Client: A tryptophan near the target's C-terminus stands out at this site. The target is a bacterial GIY-YIG nuclease family protein, or possibly one domain of it: MDGGLYLLLLRLDEPEEITVGRLGRFEFPSGYYIYVGRAKRGLYSRAARHRRGSKRPRWHIDYLRERADWVGVEVRFGQDGECELARKVAELPGAEELVPGFGSSDCGCRTHLFYFRKLPWEEM

The starting nanobody is: QVQLQESGGGLVQAGGSLRLSCAASGNIFIIKHGGWYRQAPGKEREFVAGIMNDIIFYADSVKGRFTISRDNAKNTVYLQMNSLKPEDTAVYYCAAYLSSTRRSYWGQGTQVTVSS

A model of the two together, with the target as the first chain:
């Protein structure tokens, strides 16, 4: 039992146009991105992998991570309910869903990636 | 006029602990989301920790040593800083989103100095 849920917090300094695997090409505005993911096993290894800047893409998030700066991560060891967690993020002030289907192929969620022009405590 | 007030800063020896507090002026202003940033002399301000409902993020440099929390009864956001290092020396700033005003505010900053 070494899996669980995680959230990544990333920041883009400048707008980027990024091709996300087979999902398509999208405009990513500057600002913050929260990604919700799950690891069946090796949660801390998964988080460490996402922190690395240069690696062969395996998931949608890898394409964004190649361009975006790492800000932080939260891990929730032993938990499940990835879509429920994504919905909680979607309800935060300023959350926008820019890329339908991002990281959500295994569930009914519209997306697991959420854009914020500014973090909720930074909104003005 | 809403103001955020940081407190709990000061001088501490390496390995020590401090707890920073961030509170809004007046008990009618409810803090819902909060974050801590720090700025050392000659450096850019950097994210330290943030709390949004039950979602918490930490910068890598403080993970495992710092704990952010929110006390709804006291309407205060805390930053518990353990195992302090000289490189943690900085002015620490609180930012918070207040549900009553639907706006975010920044504090004035509190100095934390960690001596070796």
């Amino acid at each position: 039992m070494d899996g669980g849920l995680y959230l990544l917090l990333l920041r883009l300094d400048e707008p980027e146009e990024i091709t996300v695997g087979r999902l398509g090409r999208f405009e990513f505005p500057s600002g913050y991105y929260i990604y919700v993911g799950r690891a069946k096993r090796g949660l801390y290894s998964r988080a460490a992998r996402h922190r690395r800047g240069s690696k062969r893409p395996r998931w949608h998030i890898d394409y964004l991570r190649e361009r975006a700066d790492w800000v932080g991560v939260e891990v929730r060891f032993g938990q499940d309910g990835e879509c429920e967690l994504a919905r909680k993020v979607a309800e935060l002030p300023g959350a926008e869903e820019l890329v339908p289907g991002f990281g959500s192929s295994d569930c009914g969620c519209r997306t697991h990636l959420f854009y914020f022009r500014k973090l909720p405590w930074e909104e003005m | 006029q809403v103001q955020l007030q940081e407190s709990g800063g000061g001088l501490v020896q390496a390995g020590g602990s401090l707890r920073l507090s961030c509170a809004a002026s007046g008990n009618i202003f409810i803090i819902k989301h909060g974050g801590w940033y720090r700025q050392a002399p000659g450096k850019e301000r950097e994210f330290v920790a943030g709390i949004m409902n039950d979602i918490i993020f930490y910068a890598d440099s403080v993970k495992g040593r710092f704990t952010i929390s929110r006390d709804n009864a006291k309407n205060t956001v805390y930053l518990q800083m353990n195992s302090l290092k000289p490189e943690d020396t900085a002015v620490y700033y609180c930012a918070a989103y207040l549900s009553s005003t639907r706006r975010s505010y920044w504090g004035q900053g509190t100095q934390v100095t960690v001596s070796s």

How do they meet?

Consultant: Every structure and binding effect here is predicted by computation, not measured. Numbering runs sequentially along each chain, not by an antibody scheme. That tryptophan, target W121, touches binder Y37, F47, M52, A95 and S104. Nearby, CDR2 lies against the target's strands.

Client: What does I51V in CDR2 do?

Consultant: Computed binding is essentially unchanged. Isoleucine and the shorter valine both only graze target W121. Binder M52 gains contact with target I34, but the starting design remains the running best.

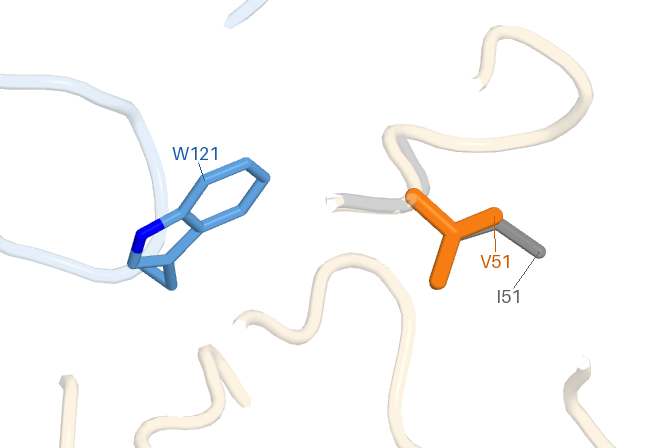
I51V beside target W121, with the old side chain gray, the new one orange and target residues blue. In every panel, a dashed line is a polar contact in that particular model; the discussion ignores those that don't recur across predictions.

Client: And F57S in CDR2 with Y97F in CDR3?

Consultant: Predicted affinity falls sharply. Binder F57 nestles among target L7, L8, L9, I34 and V73, while Y97 meets target P93. The mutant cannot be placed reliably. Small, polar serine probably leaves that hydrophobic patch uncovered, though the pair does not isolate its effect.

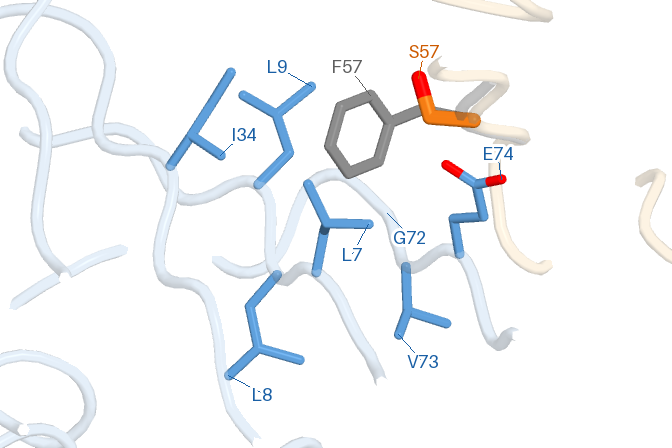
F57S laid onto the earlier design's pose, near target L7, L9, I34 and V73.

Client: What about Y97G alone?

Consultant: It scores level with the running best and is not kept. Packing on target P93 disappears, and glycine merely skims P120 and W121. Binder K63 gains contact with target V73, while binder D54 loses its salt bridge to target R76. The tyrosine ring appears dispensable.

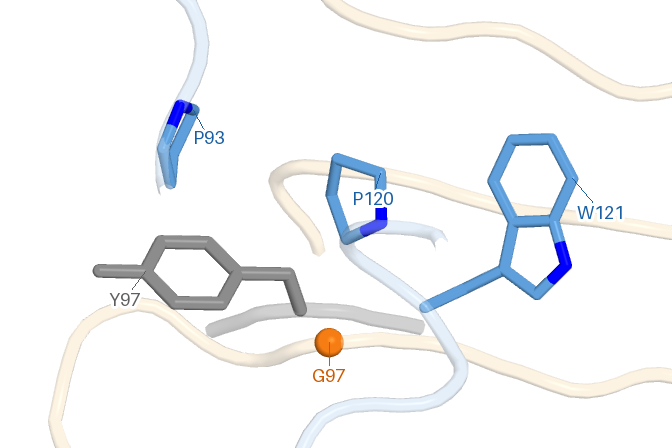
Y97G with target P93, P120 and W121.

Client: How does G35N in CDR1 fare with I51M?

Consultant: The calculation disfavors the pair. Both original residues lightly touch target W121, and the mutant has no dependable pose. Asparagine may crowd a space suited to glycine, but the contacts do not settle the cause.

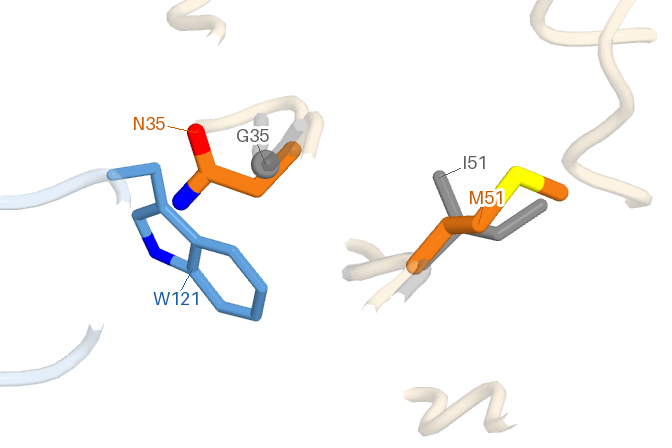
G35N and I51M near target W121.

Client: And A95L in CDR3?

Consultant: Computed binding goes down. Alanine's methyl group sits against target W121. Leucine's placement is uncertain, but it plausibly needs more room than the tryptophan leaves.

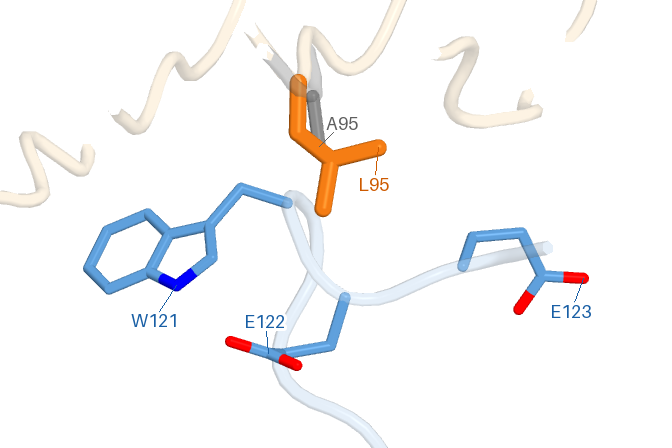
A95L with target W121, E122 and E123.

Client: What comes of F57L with R103K in CDR3?

Consultant: This mutant scores below the running best. Leucine only brushes the patch that phenylalanine covers, and lysine loses arginine's faint contact with target E123 and M124. New packing elsewhere, including binder I55 on target L85, does not compensate. Hydrophobicity alone may be insufficient at position 57.

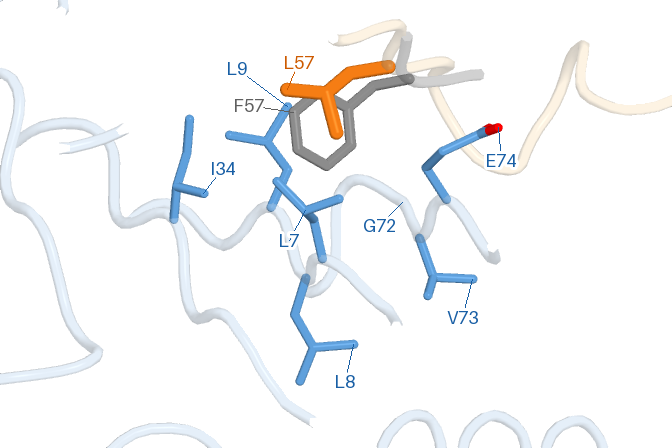
F57L among target L7, L9, I34 and E74.

Client: How about G50N in CDR2?

Consultant: It is expected to hurt badly. Glycine just reaches target W121, and with asparagine no trustworthy pose emerges. A polar side chain may be hard to accommodate so near that ring.

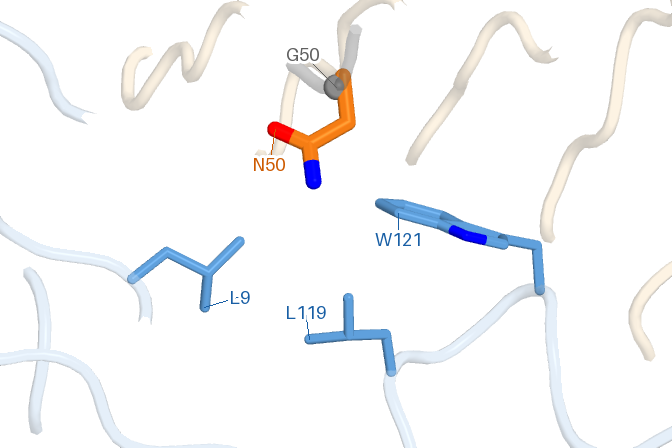
G50N with target L9, L119 and W121.

Client: And F57D?

Consultant: Predicted affinity falls steeply, and the binding arrangement becomes uncertain. The ring against target L7, L9 and their neighbors gives way to a short carboxylate, which is probably costly to strip of water on a nonpolar surface.

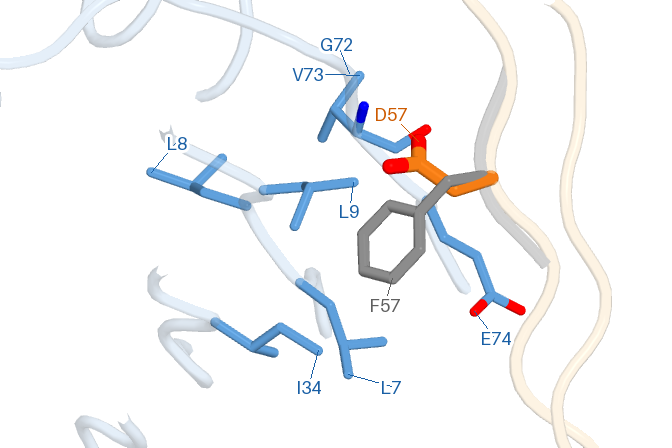
F57D laid onto the earlier design's pose, near target L7, L9, I34 and V73.

Client: What does D54E in CDR2 change?

Consultant: Computed binding holds steady, so D54 stays. The longer glutamate keeps the backbone hydrogen bond to target R76 and the salt bridge to K88, against which it also packs, but loses the R76 salt bridge. Binder Y58 gains a backbone hydrogen bond with target V73. Either acid seems to serve.

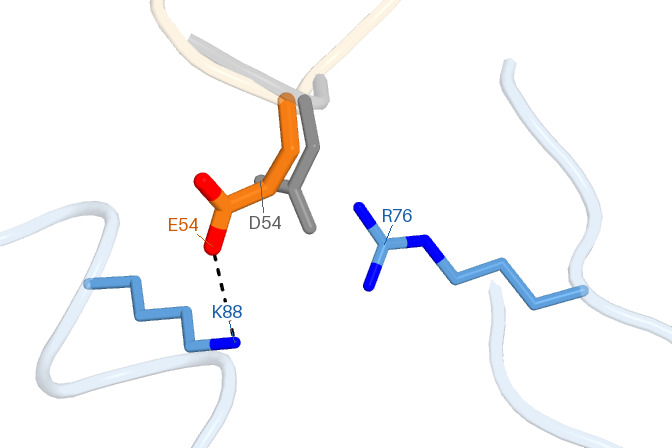
D54E with target R76 and K88.

Client: And A96L with S104T, both in CDR3?

Consultant: The pair is disfavored by the calculation. Serine hydrogen-bonds to the backbone of target P120, W121 and E123, whereas threonine keeps only the P120 bond, perhaps hindered by its extra methyl. Leucine loses alanine's slight touch on target W121, and binder I56 loses its backbone bond to target E74. Either mutation could be responsible.

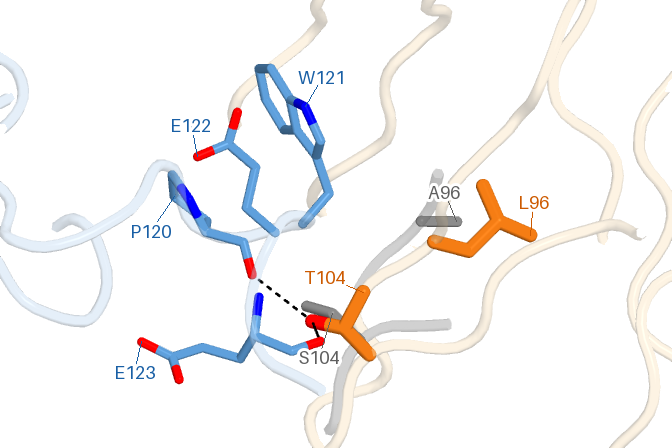
S104T and A96L with target P120, W121, E122 and E123.

Client: What about G34A in CDR1 with M52L in CDR2?

Consultant: Predicted affinity rises, and this mutant becomes the running best. Leucine rests on target L92, P120 and W121 as methionine does, and alanine, like glycine, hardly reaches W121. Target V73 gains a backbone bond with binder Y58 and packing from binder K63, while the salt bridge to target R76 goes. Both new residues are less flexible and may steady the loops, but neither can be credited alone.

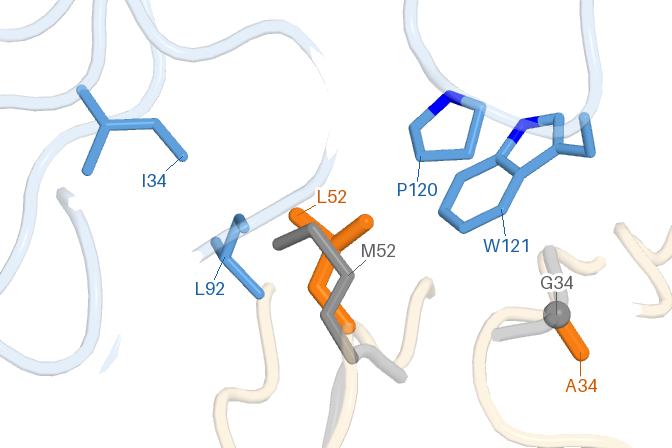
M52L and G34A with target I34, L92, P120 and W121.

Client: From there, what do L52N and S104M do?

Consultant: Computed binding goes far down, leaving no reliable pose. Asparagine puts a polar amide where leucine meets target L92, P120 and W121. Methionine replaces the small serine that now touches target W121 and bonds to the E123 backbone. Both changes could contribute.

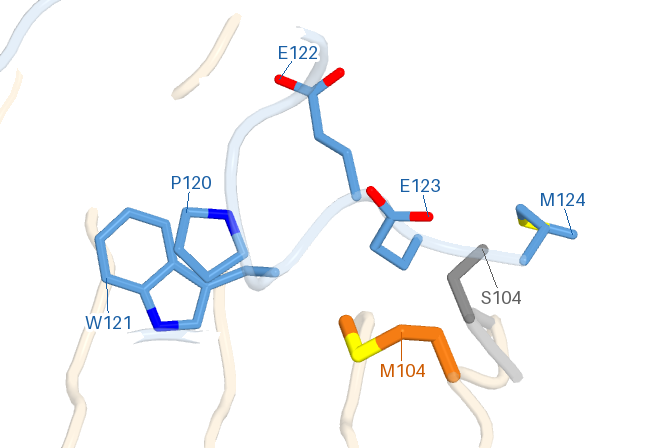
S104M beside target P120 through M124.

Client: And F57I?

Consultant: The calculation strongly disfavors it, and its contacts cannot be assigned with confidence. Isoleucine is hydrophobic, but its branched shape probably cannot reproduce the flat ring's reach across target L7, L8, L9, I34 and V73.

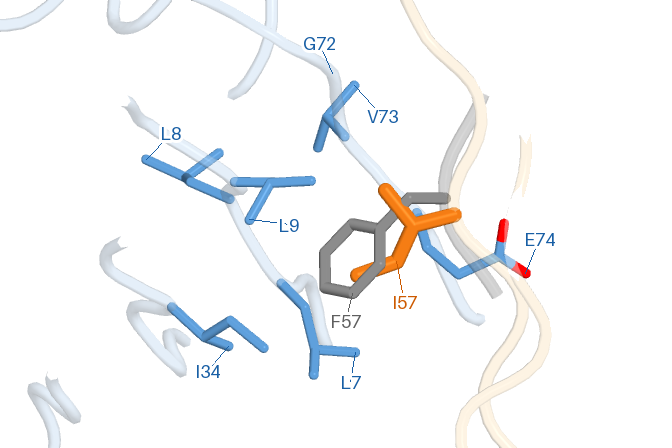
F57I near target L7, L9, I34 and V73.

Client: How does L52G fare with Y97F?

Consultant: It scores far below the running best. Glycine scarcely touches target L92 and W121, and phenylalanine loosens tyrosine's contact with P120. Binder A95 also loses its packing on target W121. Since removing the ring at 97 is tolerated in the starting design, the missing leucine is the likelier cause.

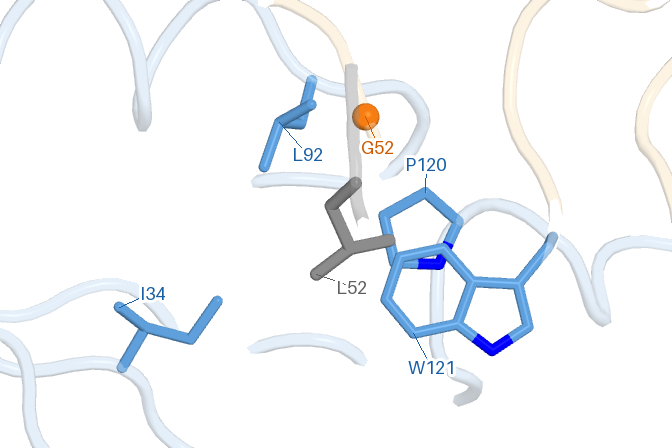
L52G with target I34, L92, P120 and W121.

Client: What if F57I comes with its CDR2 neighbor I56K?

Consultant: Predicted affinity falls. Isoleucine at 57 contacts target L9, G72 and V73 but gives up L7, L8 and I34, consistent with incomplete coverage of the patch. Position 56 only grazes target E74 with either side chain.

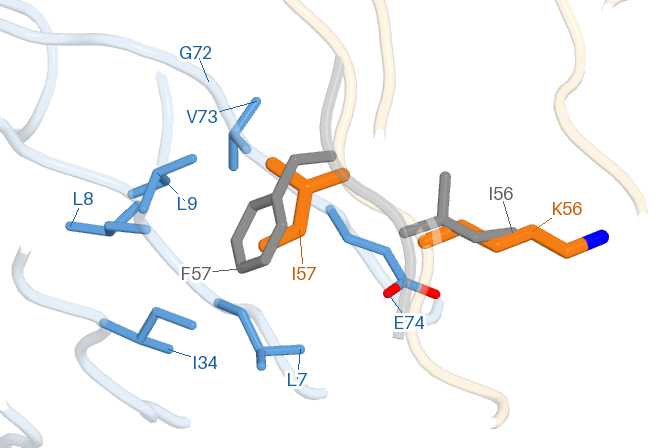
F57I and I56K with target L9, G72, V73 and E74.

Client: And H33W in CDR1?

Consultant: It is expected to hurt. Tryptophan touches target P93, P120 and W121, just as histidine does. The salt bridge to target R76 returns, but CDR2 loses packing on target V89 and L8 and its backbone bond to V73. The bulky double ring may shift the binder.

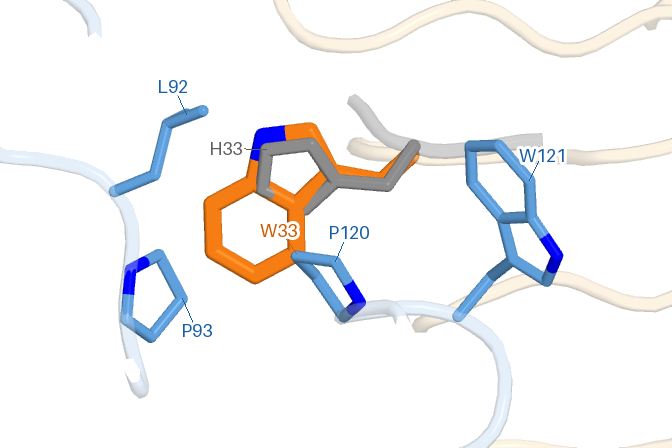
H33W with target L92, P93, P120 and W121.

Client: What does G50T do?

Consultant: Computed binding goes down. Threonine presses on target W121 more than glycine does, yet binder H33 loses target P120, and binder Y58 and K63 lose target V73. As with asparagine, added bulk here seems to disturb the surrounding fit.

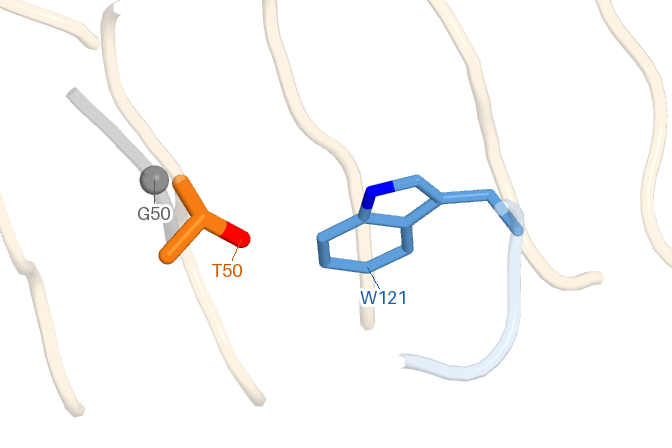
G50T beside target W121.

Client: How about F29S in CDR1 with F57L?

Consultant: Predicted affinity drops a long way. Neither residue at 29 holds a stable target contact, while leucine again only skims target L7, L9 and I34. Binder Y58 and W106 lose their hydrogen bonds to the target backbone. The lost ring at 57 probably matters, though F29S could act indirectly.

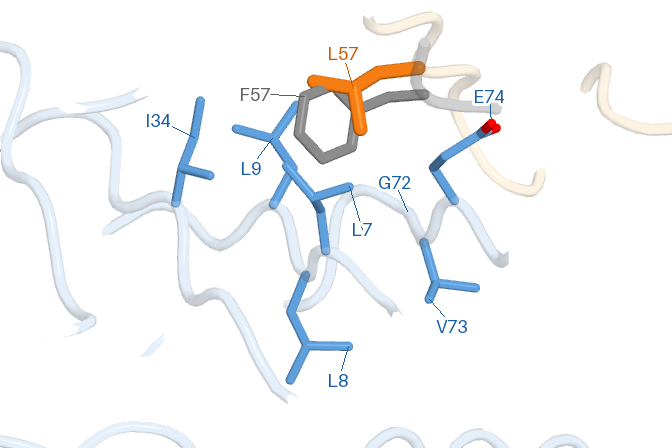
F57L with target L7, L9, I34 and E74.

Client: And H33Y?

Consultant: It is favored by the calculation and becomes the running best. Tyrosine keeps histidine's contacts with target P93, P120 and W121, and binder D60 gains packing on target W70. A single six-membered ring may cover the prolines well without tryptophan's bulk, though such similar contacts leave the reason open.

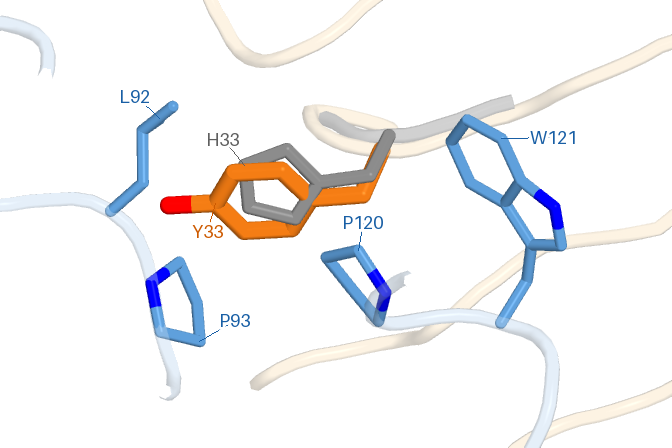
H33Y with target L92, P93, P120 and W121.

Client: Which design is best overall?

Consultant: The one carrying H33Y, G34A and M52L. Its computed binding is far above the start's, and its interface is predicted with moderate confidence. Its sequence is: QVQLQESGGGLVQAGGSLRLSCAASGNIFIIKYAGWYRQAPGKEREFVAGILNDIIFYADSVKGRFTISRDNAKNTVYLQMNSLKPEDTAVYYCAAYLSSTRRSYWGQGTQVTVSS

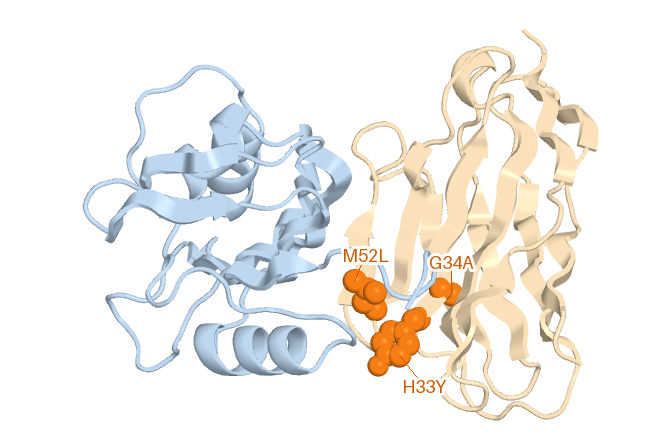
The final complex, with the target pale blue, the binder pale orange and the side chains changed by H33Y, G34A and M52L as orange spheres.

Client: What does this target want from a binder?

Consultant: The predictions favor a close fit to two hydrophobic areas. On the target's strands, around L7, L9, I34 and V73, they favor phenylalanine at binder position 57. Around target L92, P93, P120 and W121, they favor tyrosine at binder 33 and leucine at 52, the latter together with alanine at 34. Close to the target's tryptophan, small binder residues are preferred: G50, A95 and probably S104, whose hydroxyl reaches the target backbone.

Either acid at binder 54 can pair with target K88, and binder 51 and 97 tolerate some trimming. Framework Y37 and D60 supply modelled polar contacts, though their importance is untested. The predictions argue against polar, charged or aliphatic replacements for binder F57, tryptophan at 33, added bulk at 50 or 95 and, on the evidence of paired mutations, tiny or polar residues at 52.